A proline lies just beyond an exposed strand of the target, a DUF2344 domain-containing protein from Oscillospiraceae. Around it are a helix bearing leucine, valine and arginine, and loops rich in lysine and asparagine. A 64-residue minibinder directed at this surface was varied by a script, and each variant was compared with the reference, the best design up to that point. All structures and effects described here came from computation, and none was confirmed by experiment.

Target sequence: MNKYRLKYRKTDDARFISHLDFVRTITRTFRRANLPVKYSQGFNPHMIMTVALPISVGVISDAEYMEIEFTEDVPCGEIVSRLNENIPLGLIITDARKVSETDTPLSKIAYAKYLVNVEHRGNCDIEKIMQNETLEVDKKTKKGITLTNIKPMISSVGLISDNDGNAEYEMVLSAGNVQNLKPETVISAFEKYSDGYKADFISITRTEMYFDGFKSVM

Starting binder sequence: MEVIVENFDPDDWEPPNVTVDGRPVDGIVYNAYEDDDDVVYLIVVFEDDGEEVEVEVPEEDVPR

The two are predicted to dock like this:
Amino acid sequence: MNKYRLKYRKTDDARFISHLDFVRTITRTFRRANLPVKYSQGFNPHMIMTVALPISVGVISDAEYMEIEFTEDVPCGEIVSRLNENIPLGLIITDARKVSETDTPLSKIAYAKYLVNVEHRGNCDIEKIMQNETLEVDKKTKKGITLTNIKPMISSVGLISDNDGNAEYEMVLSAGNVQNLKPETVISAFEKYSDGYKADFISITRTEMYFDGFKSVM
Amino acid sequence: MEVIVENFDPDDWEPPNVTVDGRPVDGIVYNAYEDDDDVVYLIVVFEDDGEEVEVEVPEEDVPR
């Protein structure tokens, strides 16, 4: 089996592409790179490809993951170089490795790390906010918008800097198909639990993803 | 096979509420589809036994 895990970046130049546009784009890139992609059997064959976790429009990332199956073995350096020679502006393949059936599947991603930049009014004290027993906010879930205690889904949150209402936070949050907490929802908790704090603009970078136990995906 | 997908928005992504033949799904991994097809392929993981299967979902049921 010639299955490869790819790590890639979605930079500011591709910030607003949708997940389905990404799938179409990467499919075309594999074809232009003339890589020996394996297709499914049946009436409507498609590339045997898996994207780990969709990234929302407007979020950039240093660490996205996908898997692809080829019909033959290809050196990982060649995969990276040929994809990057053909990929549109804003997407960059940064690593590739061969995977086996004993590797943890991408569906088991459990955490994501974010760098979050916020233009805000007022102030918040993260240490004081996190002293609350619960942090209950309206959250989009599988069942719609529900009042949810998000505190268990926050592995860490901290202030890196605040320059006159331009704050930078670092967050490690639950991520994946079972539990998922967006940085914006954490910022909503800052607003609810701090008198006068208001986020006027939020810019999010996903900097890494992890399996359970904070194990590396690559 | 009956696939029901609720609250799926890849532009503002959260895990969608998916059932396959009435069985609830624990996780989803997105596959590629051909540009000319009107379907999207999902890999779903069932809550009750952890089985992974690929399912087809009409593109109109998966917002762009």

The first variant was W13I. In a loop of the binder, W13 lay against the target's L53, P54 and N180, while its backbone hydrogen-bonded to S56 and K182. With W13I applied, predicted binding fell sharply. The variant could not be placed on the target with any confidence. Isoleucine is hydrophobic but much smaller than tryptophan, and it probably could not span the same surface or hold the loop in position for its backbone bonds. The starting design remained the reference.

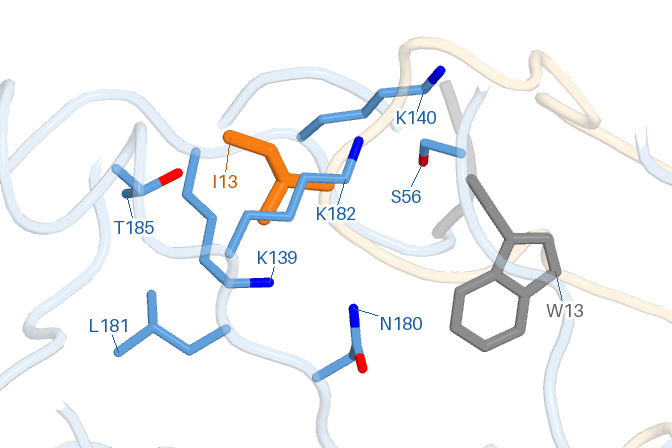
W13I, laid onto the earlier design's pose near target residues S56, N180 and K182, with the old side chain gray, the new one orange and the target's residues blue. Throughout, dashed lines are the polar contacts of just the one model drawn; the discussion ignores those that don't recur across predictions.

Next came V29Q/I43V/D48V. The binder's V29, on strand 3, rested on the target's T50 and S107; on strand 4, I43 only grazed T50 and D48 made no lasting contact. Judged against the reference, the combination conferred improved binding in the prediction, and it became the new reference. Q29 kept the packing and added a hydrogen bond to T50, while V43 and V48 had no stable contact with the target. The binder's Y30 gained contacts with the target's L53 and N177, and its Y33 moved from L20 and R24 to H46. An amide suits a neighbouring threonine hydroxyl, but the three substitutions were never separated, so none could be credited alone.

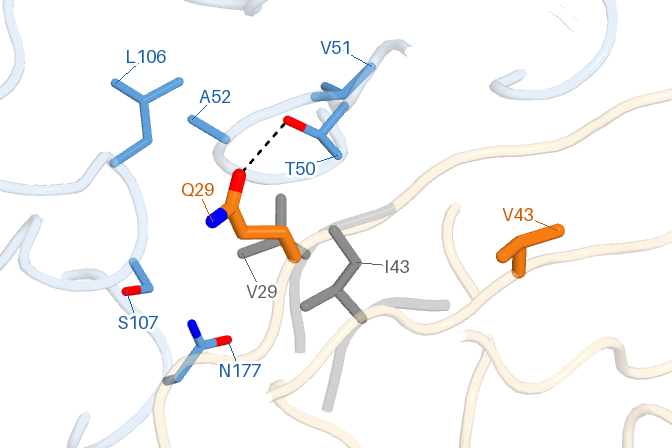
V29Q and I43V, with target residues T50, S107 and N177.

D11H/P15Q/Q29Y altered three interface positions. The binder's D11 touched the target's S18 and V57 and hydrogen-bonded to the backbones of H19 and V57. P15 packed against target residues K142, N177 and N180, and Q29 held its bond to T50. For this variant, binding was expected to be far weaker than the reference's. No reliable arrangement of the complex emerged, so there were no new contacts to examine. Losing an acidic group, a rigid proline or a well-placed amide could each have contributed, and all three substitutions were discarded.

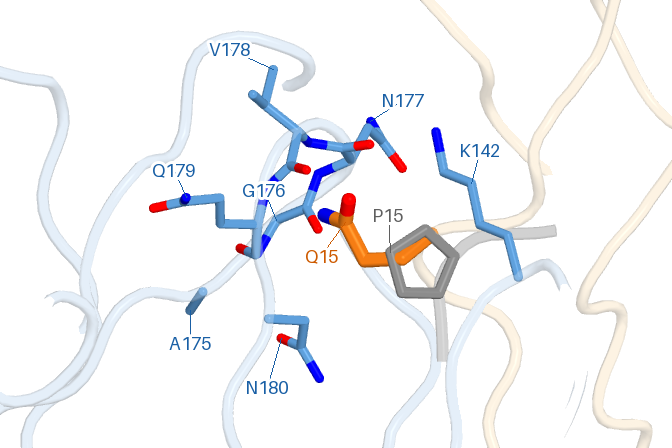
P15Q, laid onto the earlier design's pose, with target residues K142, N177 and N180.

P15N changed only the binder's proline, whose ring had lain against the target's K142, N177 and N180. This variant was predicted to bind much less strongly and was dropped. N15 merely brushed K142, and the damage spread: the binder's Y30 lost its backbone pairing with the target's V51 and its packing on L53 and P54. Proline restricts backbone rotation as well as offering a compact nonpolar surface. A flexible, polar replacement may therefore have loosened both the loop and the seating of the whole binder, which would also fit the result with glutamine there.

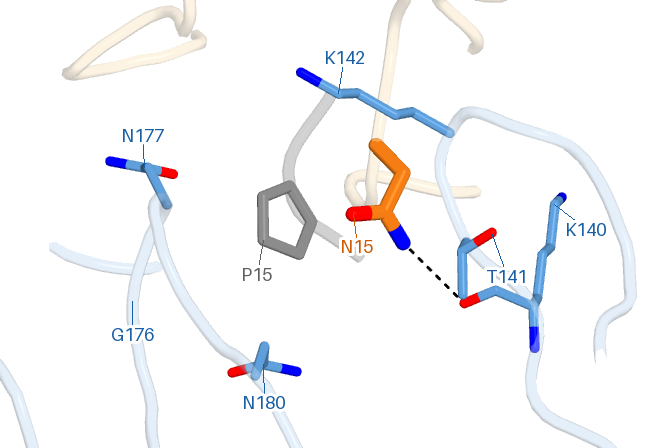
P15N, with target residues K142, N177 and N180.

N7K replaced a loop asparagine that hydrogen-bonded to the backbone of the target's K142. With this substitution, predicted binding was roughly maintained, and the reference stood. K7 made only glancing contact with the target's K142 and G144, and the binder's P15 no longer packed on K142. The original hydrogen bond apparently contributed little, as is common where water can take the place of either partner.

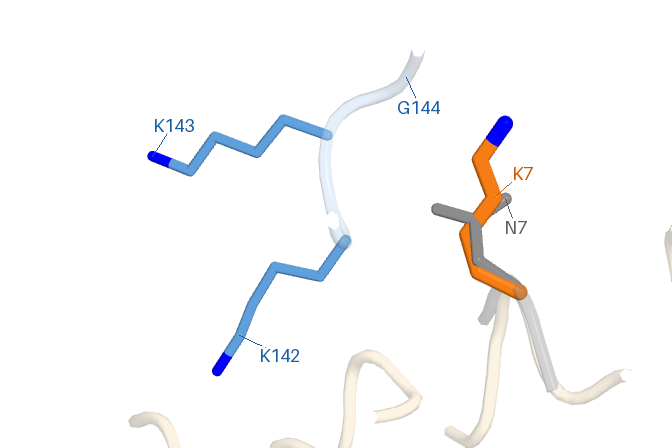
N7K, with target residues K142, K143 and G144.

N7Y/D35I changed the same asparagine together with the binder's D35, a strand 3 residue that scarcely reached the target's N44. Relative to the reference, the pair conferred diminished binding in the model and was not kept. Y7 packed on the target's K142 and I35 on N44. The binder's P10 traded packing on the target's H19 and P54 for a backbone bond to H19 and contact with L20, its D11 left S18, and its E14 gained a salt bridge to K182. These contacts did not explain the decline, although the tolerance of N7K suggested that losing the asparagine's bond was not the main cause.

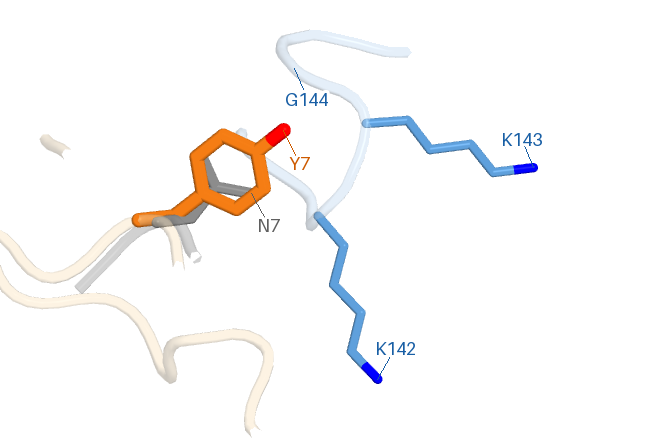
N7Y, with target residues K142, K143 and G144.

In D12R/A32P, the substituted loop aspartate had formed salt bridges with the target's K140 and K182, and the strand 3 alanine had touched the target's V23. Binding was expected to be much weaker than the reference's, and neither substitution was retained. R12 hardly met the target's S56 and K182, while P32 contacted H19, L20 and V23. The binder's E14 also lost its salt bridge to the target's K139, and its P15 lost contact with K142. Arginine put a positive charge among lysines, and proline, lacking a backbone NH, tends to disrupt strands. Either could have been responsible.

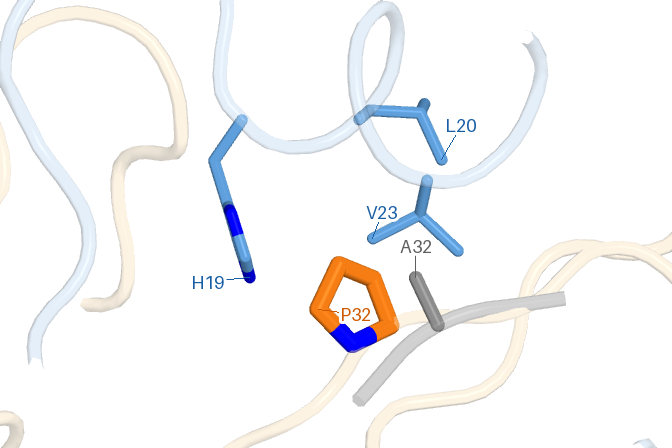
A32P, with target residues H19, L20 and V23.

I28F/V40W introduced two aromatic rings. The binder's I28, in a loop, made a backbone hydrogen bond to the target's N177, and V40, on strand 4, touched only the target's L20. This variant was predicted to bind more strongly, and it became the reference. F28 kept the backbone bond and also packed on N177, while W40 extended across L20, V23 and R24 of the target helix. The binder's D26 gained a backbone bond to N177 and packing on N177 and V178. An indole can cover both aliphatic side chains and the stem of an arginine, so the gain plausibly came from greater burial at one or both positions.

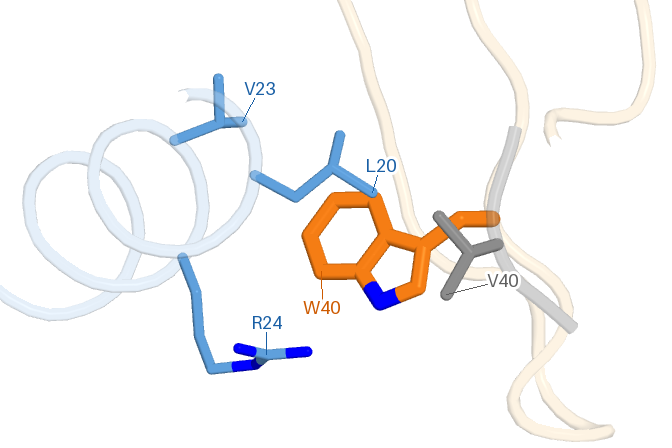
V40W, with target residues L20, V23 and R24.

A32I enlarged the binder alanine that sat against the target's V23. With A32I applied, computed binding was reduced, so alanine stayed. I32 touched the target's H19 instead of V23. Farther off, the binder's E14 lost its hydrogen bond to the target's N180, and its D26 lost its hold on N177. A branched side chain may have been too bulky for this spot and shifted the binder. Proline had likewise reached H19 in an unfavourable variant, consistent with a preference for a small residue.

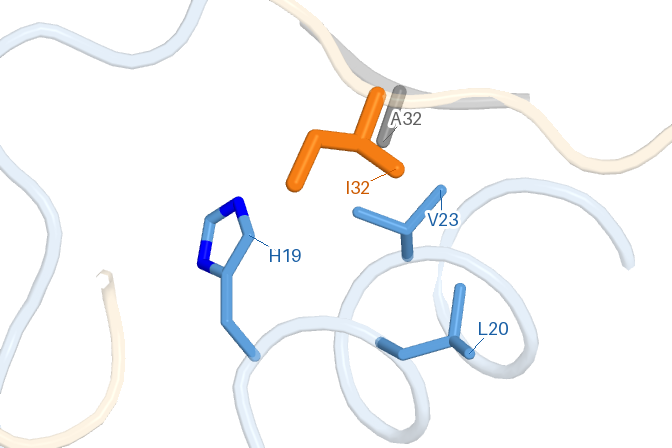
A32I, with target residues H19, L20 and V23.

W40F exchanged one aromatic residue for another where the binder's tryptophan covered the target's L20, V23 and R24. Compared with the reference, it conferred weaker predicted binding, and tryptophan was retained. F40 reached only L20, just as valine had. Because this substitution stood alone, it supported a contribution from W40 to the earlier gain and suggested that the breadth of the ring system mattered more than aromatic character as such.

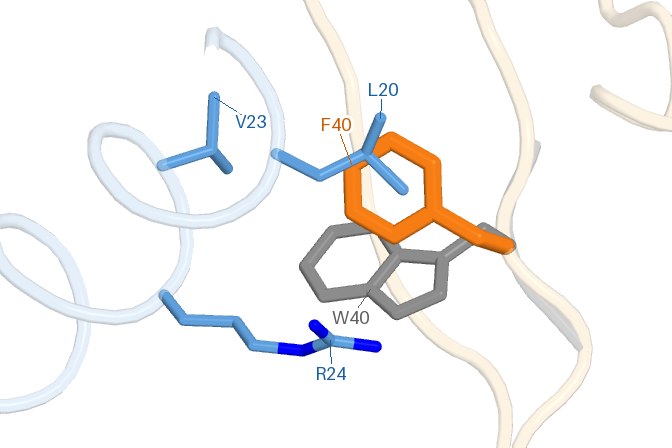
W40F, with target residues L20, V23 and R24.

D9N removed the charge from a binder loop residue that lay at the edge of contact with the target's K140. Expected binding was about on par with that of the reference, which was left unchanged. N9 made no persistent contact with the target. Although this aspartate was near a lysine, it was apparently too loosely engaged for its charge to matter much.

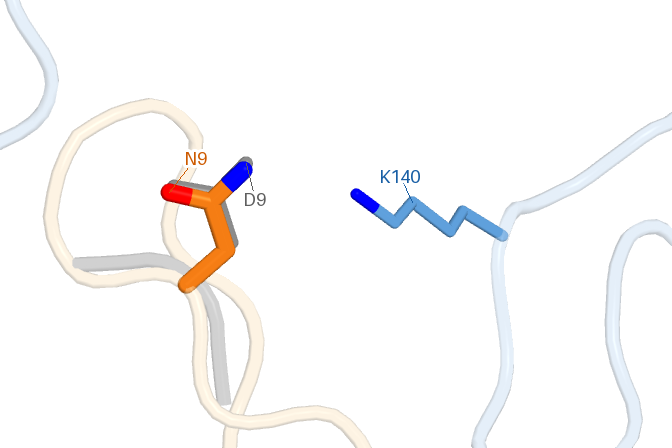
D9N, with target residue K140.

D35F placed a ring at the strand 3 position where the binder's aspartate had just grazed the target's N44. The variant was predicted to bind far less strongly and was set aside. F35 found no steady partner on the target. The binder's D26 lost its contacts with the target's N177 and its Y30 left A52, although its D9 and D12 gained interactions with K140 and K182, respectively. Local contacts did not account for so large an effect. Both variants with a hydrophobic residue here fared poorly, so the aspartate may have helped maintain the binder's shape or orientation.

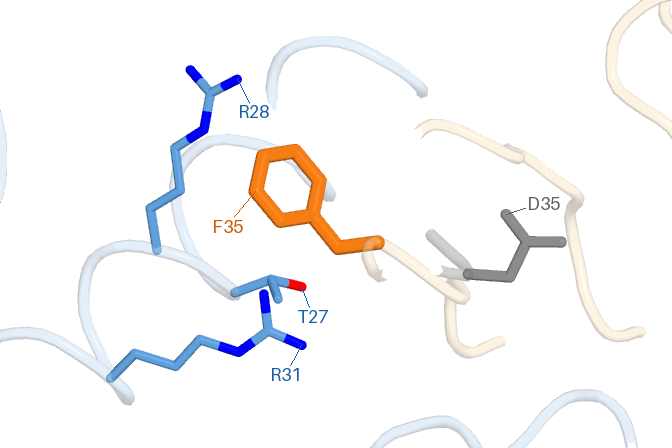
D35F, with the earlier binder laid onto the new pose and target residues T27, R28 and R31 shown.

Y30L addressed the middle of the interface. The binder's Y30 paired its backbone with the target's V51, lay across A52, L53 and P54, and hydrogen-bonded to N177. With leucine in its place, predicted binding was reduced, and the reference was kept. L30 had only marginal contact with V51. The binder's Q29 lost its bond to the target's T50, and its P15 and D26 lost packing on K142 and N177, despite new salt bridges from its D9 and E14 to the target's lysines. Leucine has neither a flat ring nor a hydroxyl, and without them the strand seemed unable to stay seated.

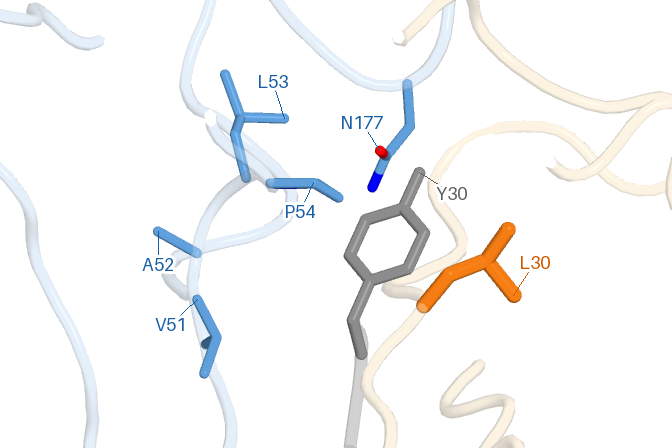
Y30L, with target residues V51, A52, L53, P54 and N177.

P15N/Y30Q combined replacement of that tyrosine with loss of the binder proline that packed on the target's K142, N177 and N180. Judged against the reference, it conferred greatly diminished binding in the prediction and was discarded. N15 had no lasting contact, and Q30 touched the target's H19 and P54 without pairing with V51. The binder's P10 and D11 also lost packing, while its W13 acquired contact with H19. Glutamine evidently did not restore the strand pairing, but its own cost was uncertain because P15N had already been severely unfavourable alone.

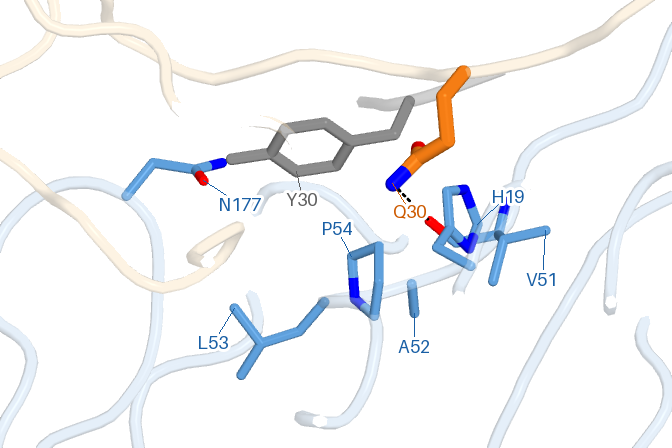
Y30Q, with target residues H19, V51, P54 and N177.

E59L changed a glutamate in a loop near the binder's C-terminus. It had formed a salt bridge with the target's R24 in the starting design, but in the reference it only packed on L20. For this variant, binding was expected to be stronger, and it became the reference. L59 packed on the same leucine, presumably a better match than a carboxylate beside a nonpolar side chain. The binder's E52 gained a salt bridge to the target's K3. Its P10 and D11 shifted as they had in N7Y/D35I, so that rearrangement alone was unlikely to explain the gain.

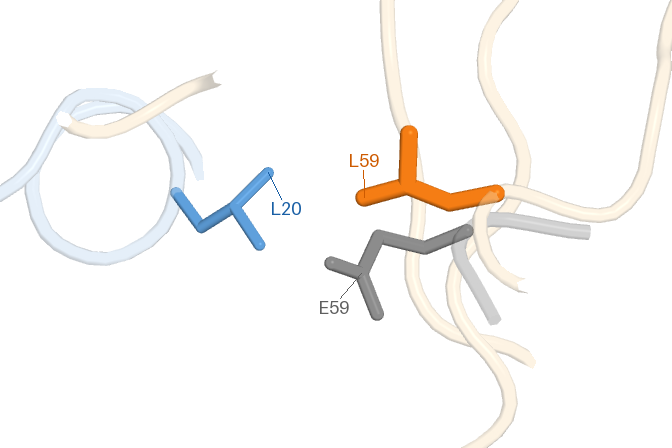
E59L, with target residue L20.

The best design overall therefore carried I28F/V29Q/V40W/I43V/D48V/E59L. Its interface was modelled with confidence, and its predicted binding was far better than that of the starting design.

Final binder sequence: MEVIVENFDPDDWEPPNVTVDGRPVDGFQYNAYEDDDDVWYLVVVFEVDGEEVEVEVPLEDVPR

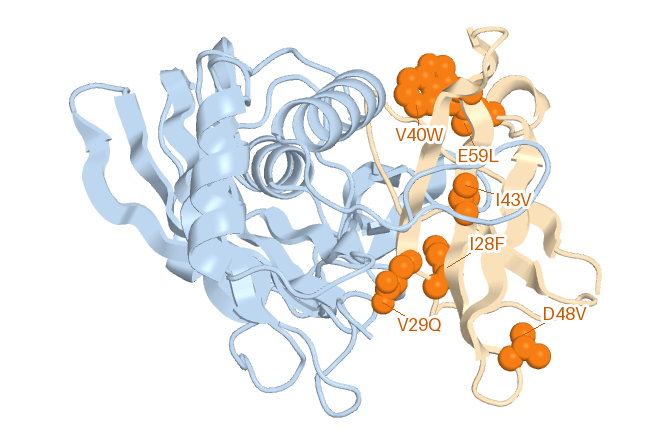
The final complex, with the target pale blue, the binder pale orange and the side chains that differ from the start as orange spheres.

Taken together, the predictions favored a binder anchored by two aromatic residues around the target's P54: Y30, whose backbone paired with V51 and which also hydrogen-bonded to N177, and W13, in a loop held by a rigid P15. On the target's helix, they favored a broad tryptophan at binder position 40 over L20, V23 and R24, a leucine at 59 against L20, and a small alanine at 32. Glutamine at 29 beside the target's T50, phenylalanine at 28 beside N177, and the acidic D12 near K182 were also present in the best design, though none was tested alone. Binder positions 7 and 9 tolerated the single polar substitutions tried. The predictions argued against smaller side chains at 13, 30 and 40, loss of the proline at 15, added bulk at 32, hydrophobic residues at 35 and, less certainly, a positive charge at 12 facing the target's lysines.